# Mutating a nanobody against a VapC family toxin

The target is a VapC family toxin from a type II toxin-antitoxin system of Chloroflexota, and the binder is a nanobody of 118 residues.

Target sequence: MPELALLDESVLVQYMAGDDGARMLIDKLLAGEVSLALTASTALHLWSHHVSDRKAEIHMSAMIRFIEQIPLTGDLAKIAGSIQARNRPDVSDEHEEIRLAELKAVNAATALETGMPIYSRDVDWYEGLGCQALSY

Starting nanobody: EVQLVESGGRLVRTGGSLRLSCAASGSTSNISVMGWFRQAPGKEREVVAWIIVEDNEAWHADFVKGRFTISRDNAKNTVYLQMNSLKPEDTAVYYCAALDSEIRKIYWGQGTQVTVSS

Computed backbone of the complex, before any changes:
């Protein structure tokens, strides 16, 4: 059984946009060649910002059933908060930047605590925090 | 174990209609999503439509919008793909798929050939 790997939010966004790399990764999931997970915070982000109509809702519902969801525990939230506090950008009144930074911090905390690699287009950021990051 | 058997693929003329069937048998109680994929010669397999078993909500890919409709017979564990206004580019092997969400395993049928002639 392949080891479980984490997705950041970019994977499903790129998949829905038709990106070849994301499609190849999802094809491997469907073929049973990889096992994938996403954090509860990533799921919230996807539902909030990338599901704009009924068609997208049904498609996301089908896709998420192939992917394990990792809950945000109090212990993970503390670790994610510490990461964000140490890496917060100086311009802190941008709502979207703050939200995206929180999302990345939760992903990094989850990857570090579980030992899972993470699929992302922002490999350098995650590696800079000590995560094992995989491009796609 | 889940077995999927497709039927209904054949040669049709451009503009014609065709209905594909896929019967699921075996240990089907945890099947949560069923769908249709297709693969044309020299191309990657692509999703055509999904249906959520619990509520029969359906999604269709943009390239078939308005022409194809997925539906399901709850009593028979059978999904259908109604294909109207067929075009030569719809020529492909069509595969039925079913997801067991408890173990996150996808079952595939053997495929049924659809050929659309000019």
């Amino acid at each position: 059984m392949p080891e479980l790997a984490l997705l950041d939010e970019s994977v499903l966004v790129q998949y829905m946009a038709g990106d070849d790399g994301a499609r190849m990764l999802i094809d491997k999931l469907l073929a049973g060649e990889v096992s994938l997970a996403l954090t509860a915070s990533t799921a919230l982000h996807l539902w909030s910002h990338h599901v704009s109509d009924r068609k997208a809702e049904i498609h996301m519902s089908a896709m998420i059933r192939f992917i394990e969801q990792i809950p945000l525990t109090g212990d993970l939230a503390k670790i994610a908060g510490s990461i964000q506090a140490r890496n917060r950008p100086d311009v802190s009144d941008e709502h979207e930047e703050i939200r995206l930074a929180e999302l990345k911090a939760v992903n990094a905390a989850t990857a570090l605590e579980t030992g899972m690699p993470i699929y992302s287009r922002d490999v350098d950021w995650y590696e800079g925090l000590g995560c094992q990051a995989l491009s796609y | 174990e889940v077995q999927l058997v497709e039927s209904g693929g054949r040669l049709v003329r451009t503009g014609g209609s065709l209905r594909l069937s896929c019967a699921a048998s075996g240990s089907t109680s945890n099947i949560s999503v069923m769908g249709w994929f297709r693969q044309a010669p020299g191309k990657e397999r692509e999703v055509v439509a999904w249906i959520i078993v619990e509520d029969n909500e359906a999604w269709h890919a943009d390239f078939v919008k308005g022409r194809f409709t997925i539906s399901r017979d709850n009593a028979k564990n059978t999904v259908y793909l109604q294909m109207n206004s067929l075009k030569p580019e719809d020529t492909a092997v069509y595969y039925c798929a079913a997801l067991d969400s408890e173990i996150r395993k996808i079952y595939w049928g053997q495929g049924t050939q659809v050929t659309v002639s000019s």

The site is mostly helical. It combines the target's nonpolar L30, I58, A62, M63 and F66 with its positively charged R54, K55 and R65, while a strand supplies the acidic E68. The starting nanobody meets it with all three CDR loops and part of its framework.

All structures here are computer models, and the effects on binding are predicted from them, not measured. Each step mutates the template, meaning the best design so far. Numbering is sequential along each chain and follows no antibody scheme, and residues belong to the nanobody unless marked as the target's.

## Step 1: I106→V

Is the I106→V variant predicted to be worse at binding than the starting nanobody?

Result: No, it is predicted to be better, and it becomes the template. In CDR3, I106 rests against target L30 and F66, and valine keeps both partners with one carbon fewer. The smaller branched side chain may fit this nonpolar patch more comfortably, though the contacts alone do not explain the gain.

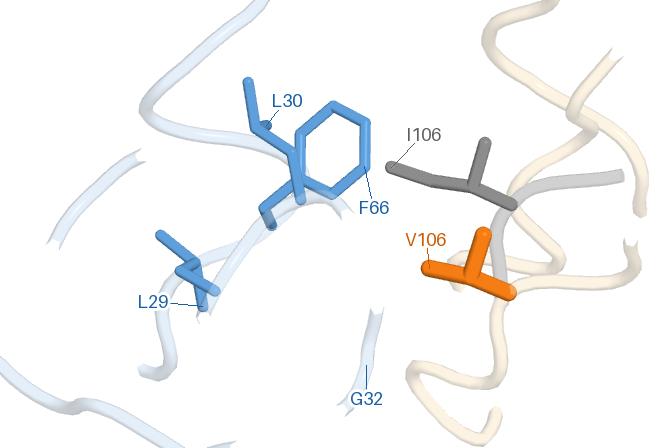
I106→V, with the old side chain in gray, the new one in orange, and target L29, L30, G32 and F66 in blue. These views use one predicted model apiece and draw its polar contacts as dashes; the description keeps to bonds found in a majority of the models.

## Step 2: V33→I and I52→Y

Are V33→I and I52→Y an upgrade over the template for binding?

Result: No, they are a predicted downgrade, so the template stays. The nanobody shifts on the site: CDR1 residue 33 moves from target R65 to target S61 and A62, and CDR2 residue 52 from target S61 to target R54. D55 gains a salt bridge to target R54, but E54 and E57 lose theirs to target R65 and R54, respectively. Added bulk at either position may force the shift.

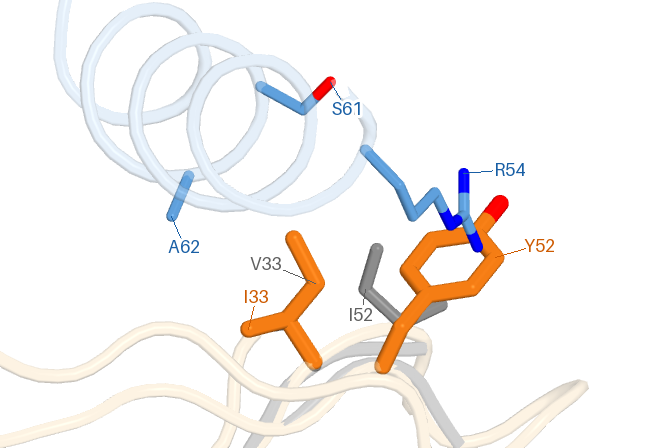
V33→I and I52→Y near target R54, S61 and A62, with the old binder laid onto the new pose.

## Step 3: I52→V, L99→Y and R104→N

Would I52→V, L99→Y and R104→N strengthen the nanobody's grip?

Result: No, the predicted grip is far weaker, and all three are dropped. In the template, I52 touches target S61, while in CDR3 L99 lies against target R65 and F66, and R104 against target I67 and E68. The variant cannot be placed reliably, so its contacts are unknown and no single mutation can be blamed.

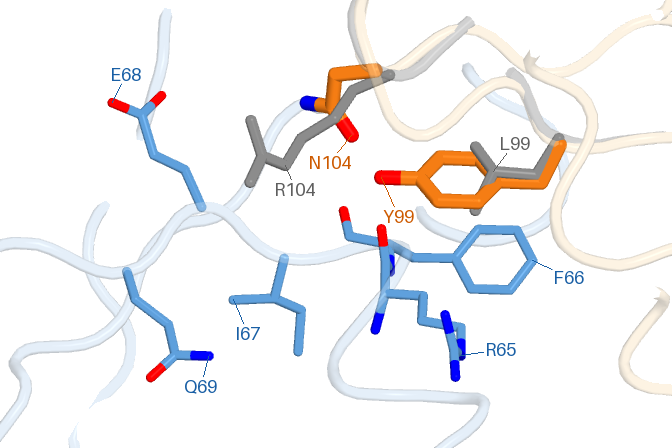
L99→Y and R104→N laid onto the earlier pose, beside target residues R65 to Q69.

## Step 4: S32→R, V33→I and L99→W

Are S32→R, V33→I and L99→W bad news for binding?

Result: Yes, predicted binding suffers, and the template is unchanged. S32 only grazes target R65, and arginine there brings two positive charges together. Residue 33 trades target R65 for target F66. W99 keeps target F66, leaves target R65 and hydrogen-bonds to the backbone of target L30. Meanwhile, the salt bridges from E57 to target R54 and from D62 to target K55 disappear. These electrostatic costs may outweigh the new contacts.

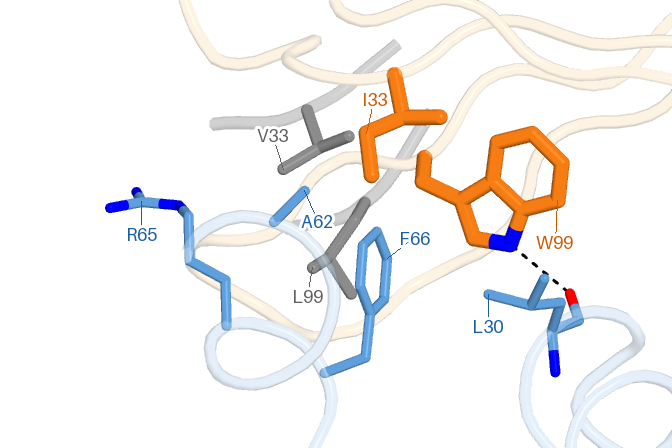
L99→W and V33→I with target L30, A62, R65 and F66.

## Step 5: V33→Y

Is the V33→Y variant worse at binding than the template?

Result: Yes, it is predicted to be far worse, and valine stays. V33 sits against target R65, whereas the tyrosine variant has no dependable placement. As the only mutation, V33→Y accounts for the loss, plausibly because an aromatic ring needs more room than this helix surface leaves.

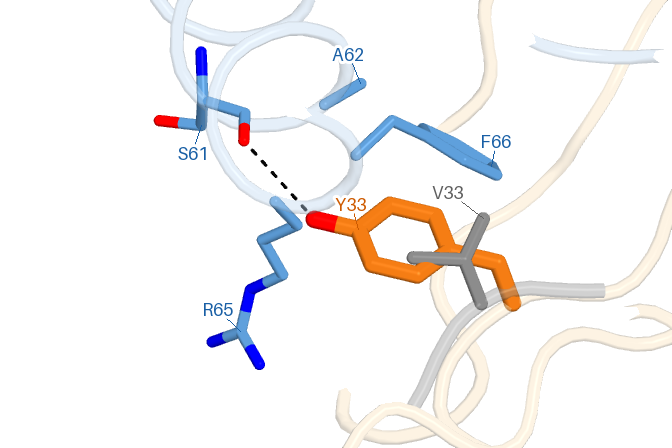
V33→Y with target S61, A62, R65 and F66.

## Step 6: S32→N and I52→S

Do S32→N and I52→S upgrade the template's binding?

Result: No, the prediction is a sideways move, and neither is kept. N32 brushes target R65 just as serine does. Residue 52 leaves target S61 to touch target I58 and hydrogen-bond to target R54, which also gains a salt bridge from D55. However, V33 and E54 lose their hold on target R65, so gains and losses may roughly cancel.

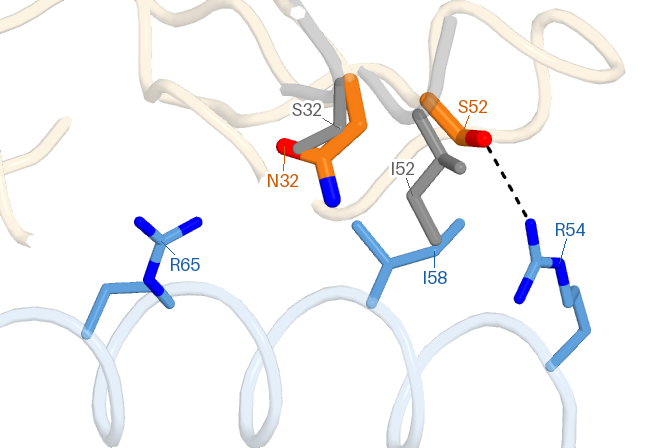
I52→S and S32→N near target R54, I58 and R65, with the old binder laid onto the new pose.

## Step 7: W50→I and I52→T

Would W50→I and I52→T tighten the hold on the target?

Result: No, the modelled hold weakens greatly, and the template stands. Its W50, in CDR2, covers target L30, A62 and M63, with I52 against target S61. No trustworthy pose emerges for the variant. Shrinking both side chains together may remove too much nonpolar surface, but their effects cannot be separated.

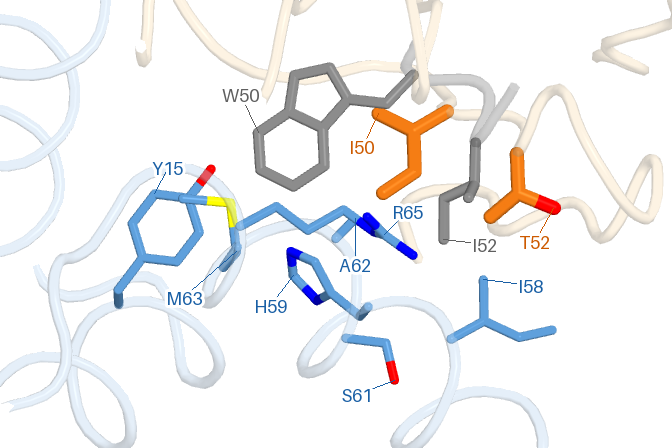
W50→I and I52→T with target residues including I58, S61, A62 and M63.

## Step 8: E57→V

Frankly, is E57→V bad news for binding?

Result: Yes, computed binding falls, so the mutation is left behind. E57, in CDR2, leans on target I58 and forms a salt bridge with target R54. Valine preserves the nonpolar contact but cannot pair with arginine. The missing charge is the likeliest cause, although R104 also loses touch with target I67.

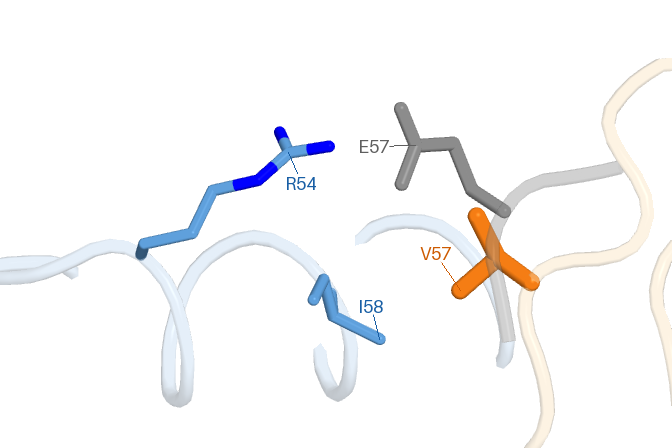
E57→V with target R54 and I58.

## Step 9: R104→A and V106→D

Is the variant with R104→A and V106→D a worse binder than the template?

Result: Yes, it is predicted to be much worse and is set aside. The template's R104 reaches target I67 and E68, and its V106 meets target L30 and F66, but the variant's placement is uncertain. Alanine offers little reach and aspartate would bring charge to an oily patch, so either could contribute.

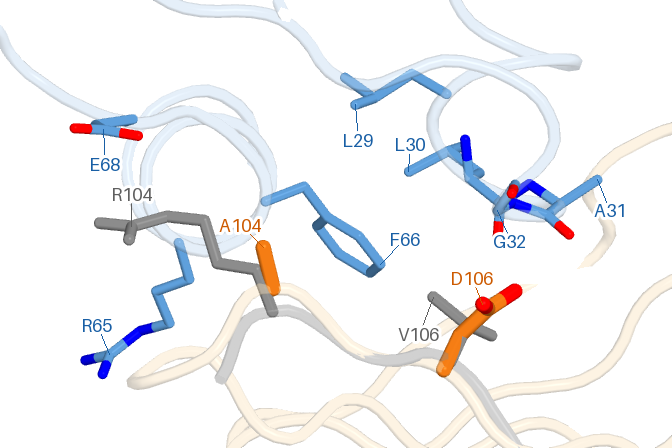
R104→A and V106→D laid onto the earlier pose, with target residues including L30, F66 and E68.

## Step 10: W50→L and E57→D

Are W50→L and E57→D an upgrade for binding?

Result: Yes, they are a large predicted upgrade, and both enter the template. L50 keeps tryptophan's contact with target A62 but gives up target L30 and M63. D57 retains the salt bridge to target R54 and the contact with target I58. The shorter acid may hold that bridge with less loss of flexibility, but the contacts do not explain so large a gain, and neither mutation is tested alone.

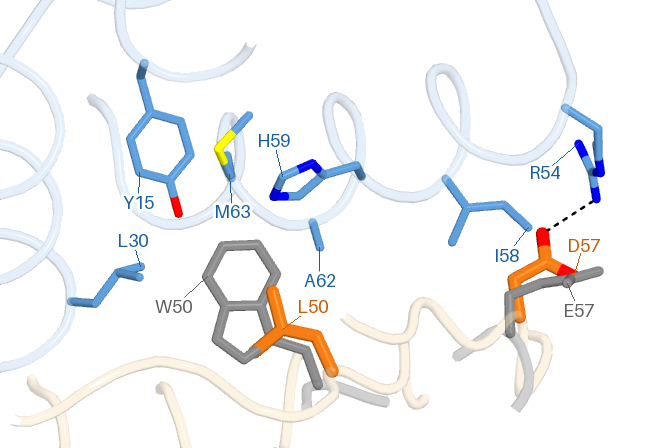
W50→L and E57→D with target residues including L30, R54, I58, A62 and M63.

## Step 11: L50→W, L99→N and R104→Y

Would L50→W, L99→N and R104→Y strengthen the grip?

Result: Yes, predicted binding strengthens, and all three are carried forward. The restored W50 extends beyond target A62 to target M63 and F66. N99 stays against target F66 and replaces leucine's packing on target R65 with a hydrogen bond to that residue's backbone. Y104 keeps target I67 and E68 and adds target F66. W59 loses a hydrogen bond to target H59, but together the mutations may more than compensate by enclosing target F66.

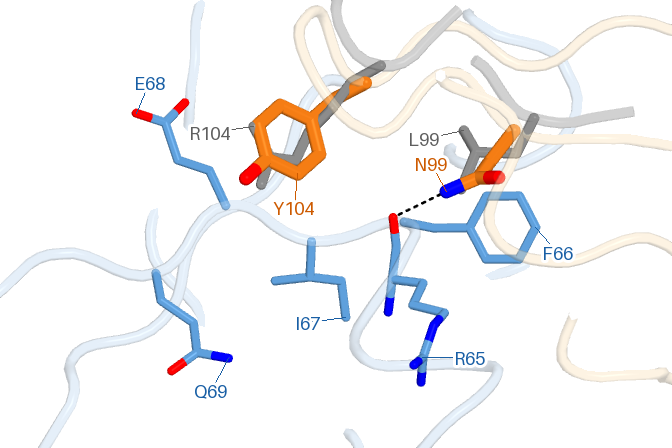
R104→Y and L99→N with target residues R65 to Q69.

## Step 12: V106→M

Is V106→M bad news for binding?

Result: Yes, predicted binding suffers badly, and V106 remains. Methionine touches target L30 and F66, as valine does, while W50 loses contact with target M63. Since valine also outranks isoleucine here, the space probably suits a short side chain, and a longer one may disturb nearby packing.

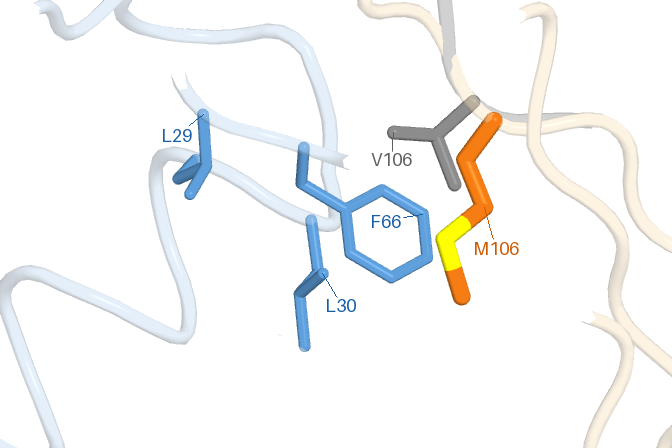
V106→M with target L29, L30 and F66.

## Step 13: I52→L and W59→S

Do I52→L and W59→S make a worse binder than the template?

Result: Yes, the variant is computed to be far worse, and neither mutation is kept. Leucine preserves isoleucine's contacts with target S61, A62 and R65. In CDR2, W59 spans target K55, I58 and H59, while serine reaches only the latter two. Losing the broad ring is a plausible cause, though leucine's different shape may also matter.

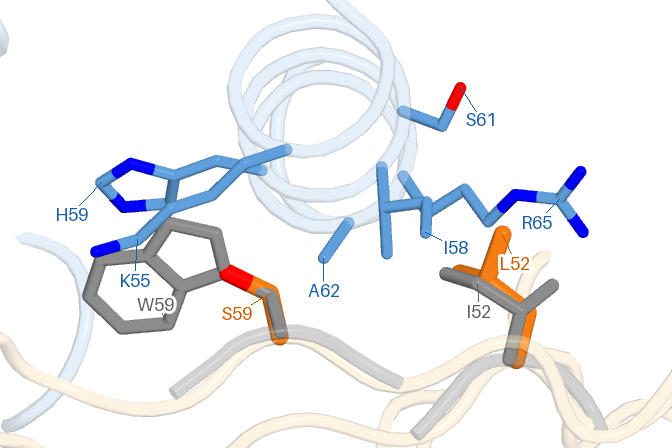
I52→L and W59→S with target K55, I58, H59, S61, A62 and R65.

## Step 14: V33→E and D57→Y

Are V33→E and D57→Y an upgrade over the template?

Result: No, they are a steep downgrade in predicted binding, and both are dropped. The template's V33 nestles against target A62, R65 and F66, and its D57 pairs with target R54. The variant has no reliable pose to inspect, but burying a charge at position 33 and removing one at position 57 could both be costly.

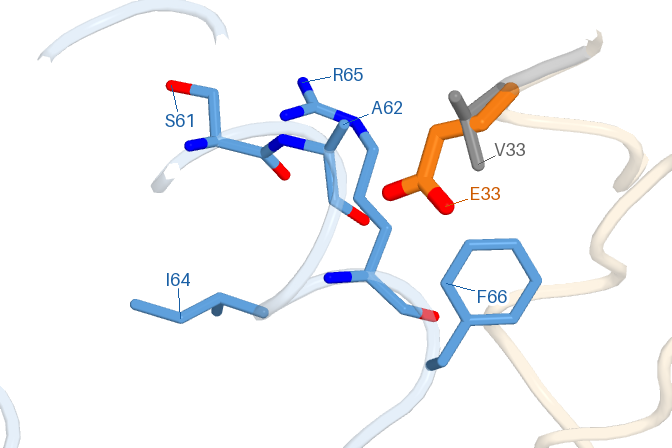
V33→E laid onto the earlier pose, with target S61, A62, I64, R65 and F66.

## Step 15: S32→T and V33→I

Would S32→T and V33→I give a firmer grip?

Result: No, the predicted grip weakens, and the template is retained. T32 still only skims target R65, and I33 keeps valine's contacts with target A62, R65 and F66, but I52 loses target A62. Every variant carrying I33 ranks below its template, which suggests crowding, although that mutation never appears alone.

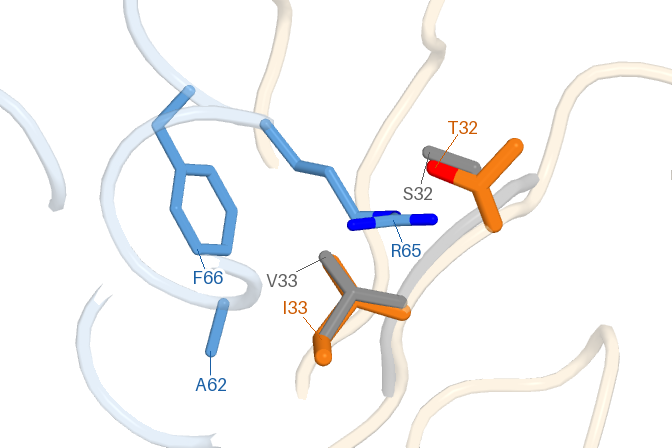
V33→I and S32→T with target A62, R65 and F66.

## Which design ranks best overall?

The step 11 design does, with predicted binding far better than the start and a confidently modelled interface. Its net mutations are E57→D, L99→N, R104→Y and I106→V.

Final nanobody: EVQLVESGGRLVRTGGSLRLSCAASGSTSNISVMGWFRQAPGKEREVVAWIIVEDNDAWHADFVKGRFTISRDNAKNTVYLQMNSLKPEDTAVYYCAANDSEIYKVYWGQGTQVTVSS

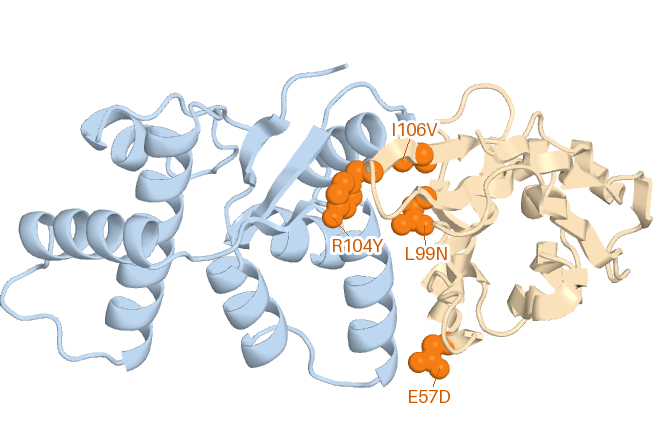
The final complex, with the target in pale blue, the nanobody in pale orange and side chains that differ from the start as orange spheres.

## What does this target want from a binder?

The predictions favor close packing around target L30, A62 and F66, with compact valines at positions 33 and 106. They also favor an acid at position 57 facing target R54, which is aspartate in the best design. Single mutations support the importance of all three positions.

On evidence from combined mutations, the predictions favor W50, N99 and Y104 around target F66, supplying aromatic surface and a hydrogen bond to the target's backbone, although leucine also serves at position 50. The best design keeps a branched I52 and a broad W59 along the target helix, with E54 and D62 pairing with target R65 and K55.

The predictions argue against extra bulk at position 33 or 106 and against losing the acid at position 57. More tentatively, they disfavor charge in the nonpolar patch, a positive residue beside target R65, and a small side chain at position 59.